Reading an antibody interface on the RNA polymerase delta subunit

A small helical surface that mixes hydrophobic side chains with charged ones poses an awkward chemical problem. A binder has to cover the greasy parts while giving nearby polar groups either a partner or access to water. Here that surface belongs to the HTH HARE-type domain of the probable DNA-directed RNA polymerase subunit delta from Listeria welshimeri serovar 6b.

The target sequence is: LSLIDVAHFILEQRKETILFPELVKEIQAFLGLKDAEIRERLVQFYTDMNIDGNFISLGNNMWGLRAW

The starting antibody Fv is: VH: QLQLQESGPGLVKPSETLTLTCTVSGGSISSRGYLWVWIRQPPGKGLEWIGHIDSSGDTDYNPSLKSRVTVSVDTSKNQFSLKLNSVAATDTALYYCARTKSYYVPEGFKIWGQGTLVTVSS VL: QSALTQPASVSGSPGQSITISCTGTSSDVLFFNTISWYQQHPGKAPELMIYKVSNRPSGVSDRFSGSKSGNTASLTISGLQAEDEADYYCSSTDLLGEQVFGGGTKLTVL

Computed backbone of the complex, before any changes:
């Protein structure tokens, strides 16, 4: 289960922008991940969000969906 | 020109609440784009970030202290404060307030108070 | 247990150059260019020496320089002087926005 898929789901449900650290907290809670598990995956997840065409950075590490 | 000065009790009993205040002069605590920060240093040990508050009132805390920490702002007195509940001997430290820019511009902590020693002892 | 690891001590003779390292325990700790370095003399508050990896604030000697390679940042002090004897701390904001300090390095000038 990819962090990108969960991020997309959370943003679709939320329908407003979110800071990256808060998005990570929501993903962690959704998947029941321990701190060490999520921390190991953070750099890759952040990179994946930047590469993925469905996400857009709005400055100050604030994120939303491009479709909005 | 901007100056920060910590104030509060030097001695606190175990299990009580530590309250410290940082008074800001030469500038306004309401200025946008800054974080108002608490950092501590146990005697003979390293620096530990406690938490901070921004102009919107949003706080962020060190996870190891989060359950016991509150940071707040009093704009009428140009001050921000630290409240640390249920203190123990391990909370004995020099406590510093500091200011830094917020929102991913890491200019570091250029402006520090002089520090105030708080001892937790019966 | 800090997310930033520094050597406990370093030493050098007057006139030499020394380097203090600061390594993140995971790649997210130093991911942004948020490394800053502080000098602390006994009984005094820390003083900012370097920010954003390599920038010196006004008033800091050009003998102090900073760099980063991979997951390790470095503070280099050239032309070592007796007054450089102090504790040195690195700090960063990690990918989750948390402020982290290294454990500190005691520099002794022999």
């Amino acid at each position: 289960l990819s962090l990108i898929d969960v991020a997309h789901f959370i943003l679709e449900q939320r329908k407003e922008t979110i800071l990256f650290p808060e998005l990570v907290k929501e993903i962690q809670a959704f998947l029941g991940l321990k701190d060490a598990e999520i921390r190991e995956r953070l750099v890759q997840f952040y990179t994946d969000m930047n590469i993925d065409g469905n996400f857009i950075s709005l400055g100050n590490n604030m994120w939303g969906l491009r479709a909005w | 020109q901007l100056q920060l000065q910590e104030s509060g009790p030097g001695l606190v009993k175990p299990s009580e609440t530590l309250t410290l205040t940082c008074t800001v002069s030469g500038g306004s605590i309401s200025s946008r784009g800054y974080l108002w920060v608490w950092i501590r240093q146990p005697p003979g040990k390293g620096l530990e970030w406690i938490g901070h508050i921004d102009s919107s009132g949003d706080t962020d805390y060190n996870p190891s202290l989060k359950s016991r920490v509150t940071v707040s702002v009093d704009t009428s007195k140009n001050q921000f404060s630290l409240k640390l509940n249920s203190v123990a001997a391990t909370d004995t430290a020099l406590y510093y307030c500091a200011r830094t820019k917020s929102y991913y511009v890491p200019e570091g902590f250029k402006i520090w108070g002089q520090g105030t020693l708080v001892t937790v002892s019966s | 247990q800090s997310a930033l690891t520094q050597p406990a001590s370093v030493s050098g003779s007057p006139g030499q150059s020394i380097t203090i390292s600061c390594t993140g325990t995971s790649s997210d700790v130093l991911f942004f260019n948020t490394i800053s370095w502080y000098q602390q003399h006994p009984g005094k508050a820390p003083e900012l020496m370097i920010y954003k990896v390599s920038n010196r604030p006004s008033g800091v000697s050009d003998r102090f320089s900073g760099s980063k390679s991979g997951n390790t940042a470095s503070l280099t002090i050239s032309g070592l002087q007796a007054e450089d004897e102090a504790d040195y701390y690195c700090s960063s904001t990690d990918l989750l926005g948390e402020q982290v300090f290294g454990g500190g390095t005691k520099l002794t000038v022999l």

All structures and effects on binding below are computed predictions, plausible perhaps, but never measured. Binder residues carry H: or L: for the heavy or light chain, and target residues have no prefix. Numbering runs sequentially along each chain. Each candidate is compared with the parent, meaning the best design so far.

The first candidate is H:Y103I in CDR-H3, where the tyrosine only grazes Asn60 in a target loop. The mutation is predicted to be tolerated, with no real gain, so the parent stays. Isoleucine finds no lasting contact, which suggests that the ring contributes little in this pose.

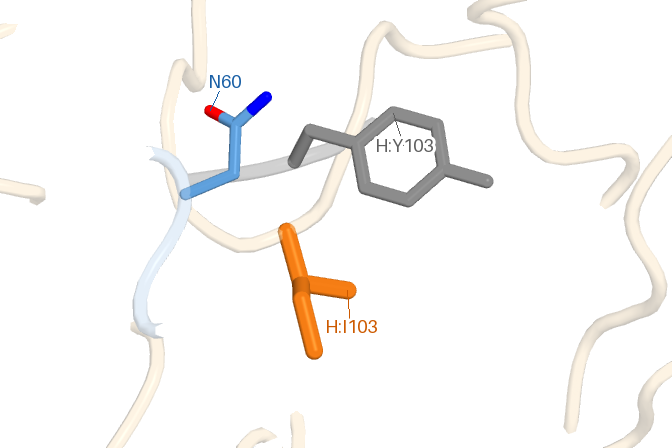
H:Y103I is shown near Asn60, with the old side chain in gray, the new one in orange and target residues in blue. Here and below, any dashes link polar atoms that lie close in one sampled model; only those that persist from model to model count as bonds in the text.

In CDR-L1, L:F31V shrinks a phenylalanine that rests against the helical residues Val43 and Tyr46. This is also predicted to be tolerated and is not kept. Valine reaches both residues, so a smaller hydrophobic group apparently does the same job.

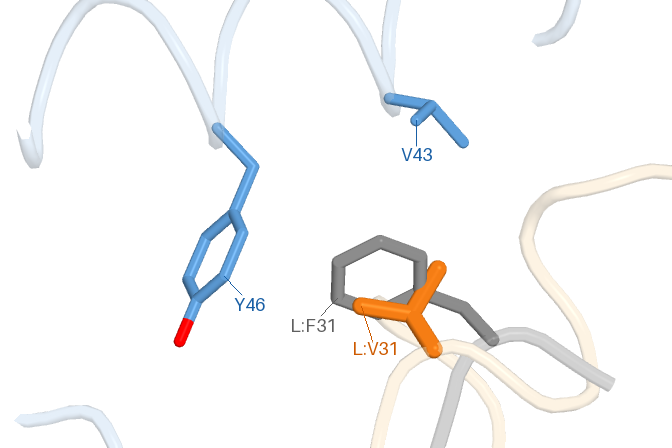
L:F31V is shown with target Val43 and Tyr46.

Next door, L:F32T replaces a ring lying against Tyr46 with a small polar side chain. The change is predicted to be advantageous, and this candidate becomes the parent. Threonine makes no stable target contact, and the pose shifts: H:Tyr104 leaves Asn61, L:Leu95 leaves Val43, and L:Asp28 loses its salt bridge to Arg39. Those losses do not explain a gain, but the bulky ring may have been holding the antibody in a less favorable orientation.

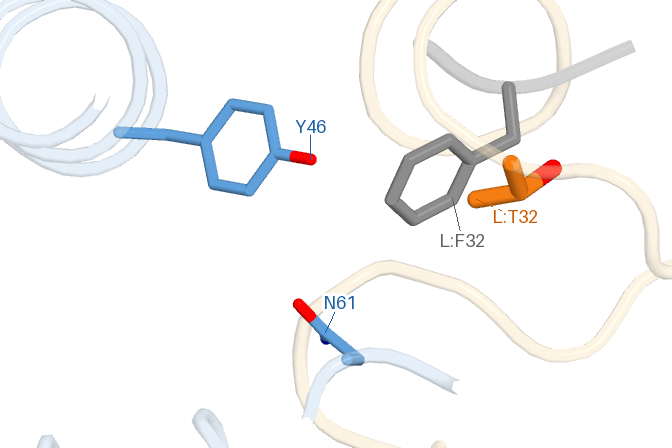
L:F32T is shown with target Tyr46 and Asn61.

L:D94N removes the charge from a CDR-L3 aspartate that forms a salt bridge with Arg39. It is predicted to be slightly advantageous and is carried forward. The asparagine has no persistent partner on the target, while H:Asp60 in CDR-H2 gains a salt bridge to Lys25. Charged groups pay a price for shedding water, and the new pair may repay it better than the old one.

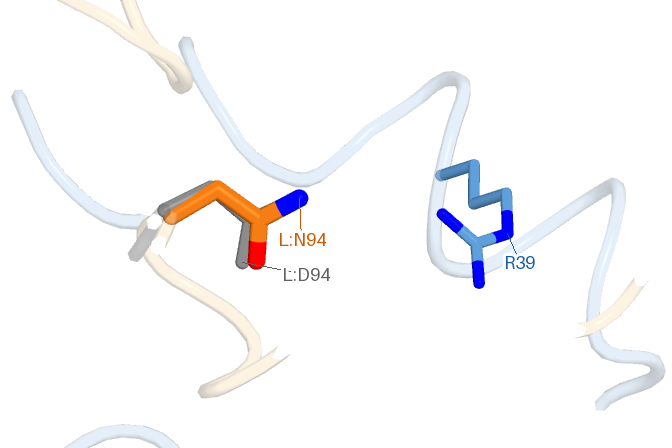
L:D94N is shown with target Arg39.

H:Y104F + L:T32L alters both chains. In the parent, H:Tyr104 lies against Leu19 and Met62 and makes a backbone hydrogen bond to Asn60, while L:Thr32 has no regular contact. The pair is predicted to be severely damaging and is dropped. The phenylalanine sits on Pro21 and Asn61, the leucine meets Tyr46, and H:Asp60 comes close to the similarly charged Glu22. Renewed bulk at L:32 or the rearranged heavy-chain contacts could be responsible, and this candidate cannot separate them.

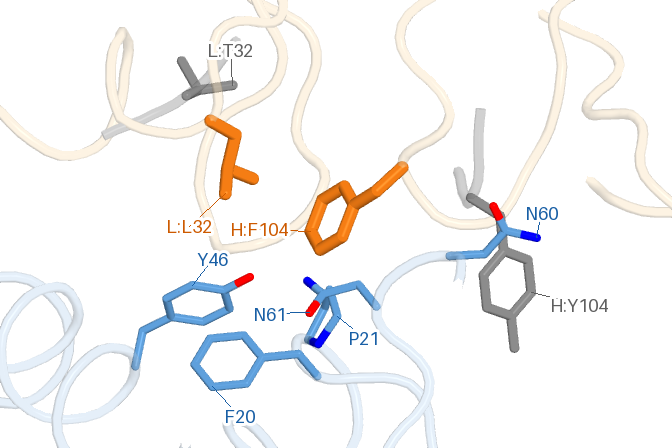
H:Y104F + L:T32L is shown with target Phe20, Pro21, Tyr46, Asn60 and Asn61, with the old binder overlaid on the new pose.

L:E98W puts a large aromatic in place of a CDR-L3 glutamate that pairs with Arg39 in the parent. It is predicted to be strongly damaging. Tryptophan does lie against the arginine, but L:Leu96 loses Val24 and H:Tyr103 loses Leu19. Ring packing seems a poor substitute for a complementary charge here.

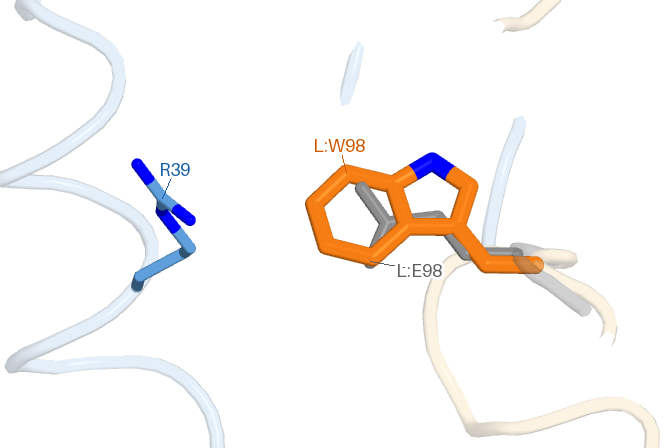
L:E98W is shown with target Arg39.

L:E98Y replaces the same salt-bridging glutamate with a smaller aromatic bearing a hydroxyl. This too is predicted to be very damaging, so glutamate stays. Tyrosine makes no sustained contact, L:Leu96 loses Arg39, and H:Asp60 approaches Glu22. Both replacements remove the negative charge beside Arg39, which is the simplest shared explanation.

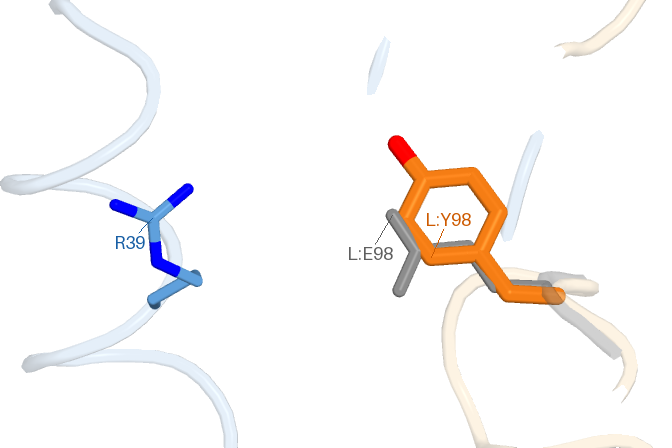
L:E98Y is shown with target Arg39.

H:Y103V revisits a tyrosine that, in the current parent, rests on Leu19 and Pro21. The mutation is predicted to be tolerated but is not adopted. Valine has no firm hold on the target, while H:Tyr104 adds packing against Asn60, perhaps offsetting the loss.

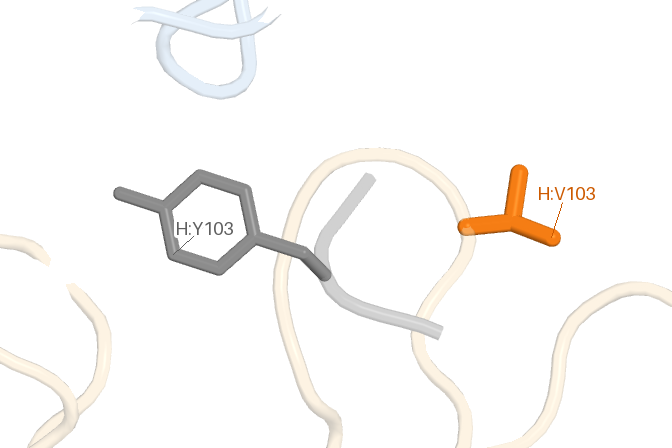
H:Y103V is shown with the old binder overlaid on the new pose and no target residue close enough to draw.

H:Y104F + L:N55K removes the hydroxyl from the tyrosine contacting Leu19, Asn60 and Met62, and changes a CDR-L2 asparagine with no settled target contact. The combination is predicted to be tolerated, leaving the parent in place. Phenylalanine only brushes Asn60, and lysine finds no partner. H:Val105 now makes a backbone hydrogen bond to Asn60, so the loop may be compensating through a neighbor.

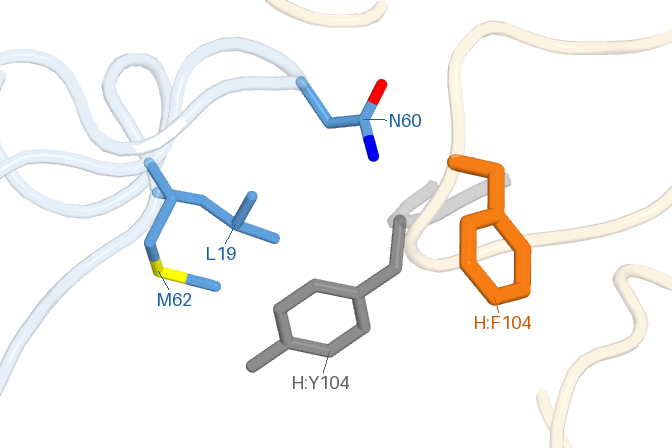
H:Y104F is shown with target Leu19, Asn60 and Met62.

H:Y104F alone changes that same tyrosine, with its packing on Leu19 and Met62 and its backbone bond to Asn60. It is predicted to be tolerated and is not retained. The ring settles against Pro21, Asn60 and Asn61, so the hydroxyl looks dispensable. The earlier severe loss therefore points to L:T32L, either by itself or in combination.

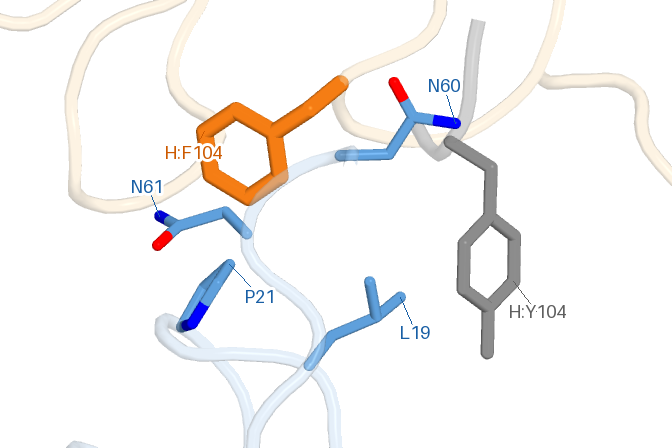
H:Y104F is shown with target Leu19, Pro21, Asn60 and Asn61, with the old binder overlaid on the new pose.

L:F31I exchanges a ring that now contacts only Tyr46 for a branched aliphatic group. The swap is predicted to be tolerated, and the parent is unchanged. Isoleucine keeps the Tyr46 contact. Together with the valine result, this suggests that hydrophobic contact is enough here, aromatic or not.

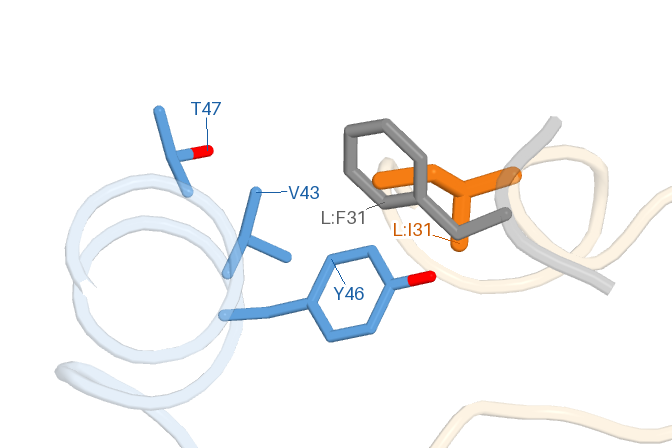
L:F31I is shown with target Val43, Tyr46 and Thr47.

L:L96I moves the branch point of a CDR-L3 leucine nestled among Val24, Arg39 and Leu42. It is predicted to be damaging and is discarded. Isoleucine retains Val24 and Leu42 but misses Arg39, and neighboring L:Leu95 loses Leu42. Since the two side chains are isomers, shape is the likely issue.

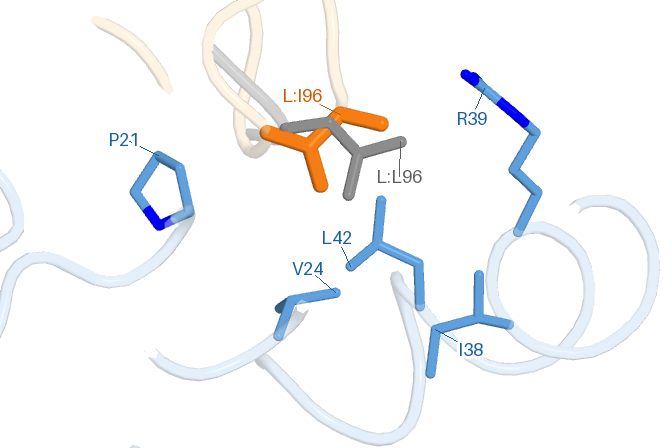
L:L96I is shown with target Pro21, Val24, Ile38, Arg39 and Leu42.

L:S26L enlarges a CDR-L1 serine that just skims Val43. The result is predicted to be damaging, so serine remains. Leucine does pack against Val43, but H:Asp60 moves near Glu22, and H:Tyr104 trades Met62 for packing on Pro21 and Asn60. The added bulk may nudge the rest of the interface, though the contacts give no clear cause.

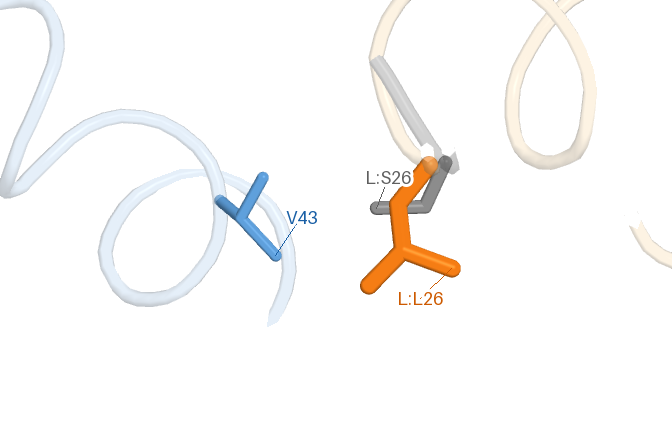
L:S26L is shown with target Val43.

H:P106G + L:I35V changes a CDR-H3 proline and a CDR-L1 isoleucine, neither of which consistently touches the target. The pair is predicted to be advantageous and becomes the parent. The new residues make no lasting contact either, but H:Tyr104 gains packing on Pro21, Asn60 and Asn61 while releasing Met62. Glycine may free the loop to settle, and valine may ease packing within the antibody, but neither can be credited separately.

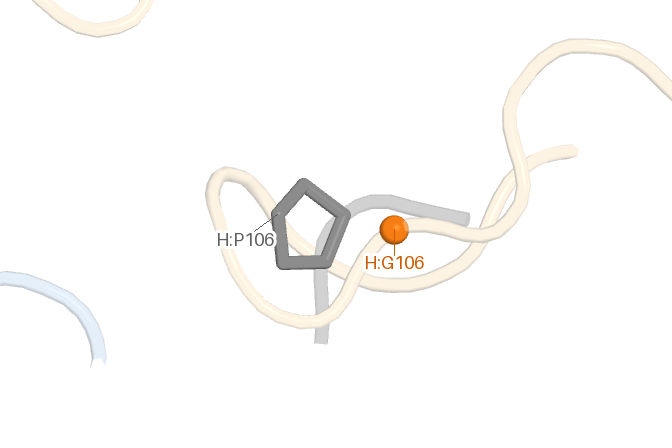
H:P106G is shown with no target residue close enough to draw.

L:N94D restores the original aspartate in place of an asparagine that has no stable target contact. The reversion is predicted to be damaging, so asparagine stays. The salt bridge to Arg39 returns, and L:Leu96 adds a contact with Ile38. Both directions of this swap thus favor the neutral residue, possibly because L:Glu98 already pairs with Arg39 and a second acid costs more in desolvation or repulsion than it returns.

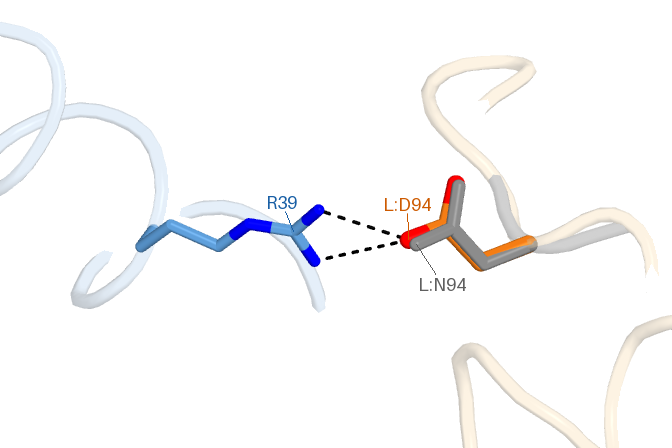
L:N94D is shown with target Arg39.

The best design overall carries H:P106G + L:F32T + L:I35V + L:D94N. Together these are predicted to be highly advantageous relative to the start, and the interface is modelled with confidence.

Its sequence is: VH: QLQLQESGPGLVKPSETLTLTCTVSGGSISSRGYLWVWIRQPPGKGLEWIGHIDSSGDTDYNPSLKSRVTVSVDTSKNQFSLKLNSVAATDTALYYCARTKSYYVGEGFKIWGQGTLVTVSS VL: QSALTQPASVSGSPGQSITISCTGTSSDVLFTNTVSWYQQHPGKAPELMIYKVSNRPSGVSDRFSGSKSGNTASLTISGLQAEDEADYYCSSTNLLGEQVFGGGTKLTVL

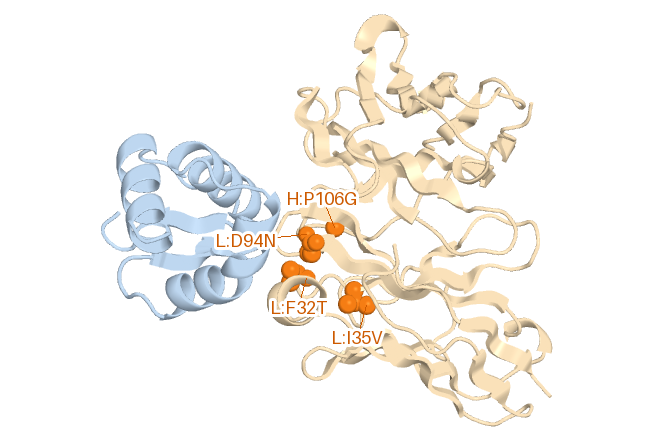
The final complex is shown with the target in pale blue, the binder in pale orange and side chains that differ from the start as orange spheres.

On this target, the predictions favor a hydrophobic center with a salt bridge on each antibody chain. L:Leu95 covers Phe20, Leu42 and Tyr46, while L:Leu96 fits against Val24, Arg39 and Leu42, where leucine is preferred to isoleucine. L:Phe31 covers Val43 and Tyr46, although smaller hydrophobic residues also serve. L:Glu98 opposite Arg39 is the charge most clearly worth keeping, and H:Asp60 pairs with Lys25. CDR-H3 residues H:103 to H:105 cover Leu19, Pro21, Asn60 and Asn61, with either tyrosine or phenylalanine accepted at H:104 and some latitude at H:103.

Around those contacts, the predictions favor a small residue at L:32, neutral asparagine at L:94, and H:Gly106 together with L:Val35. They argue against aromatics at L:98, an acid at L:94, and hydrophobic bulk at L:26 or L:32, even when such a side chain makes a target contact of its own.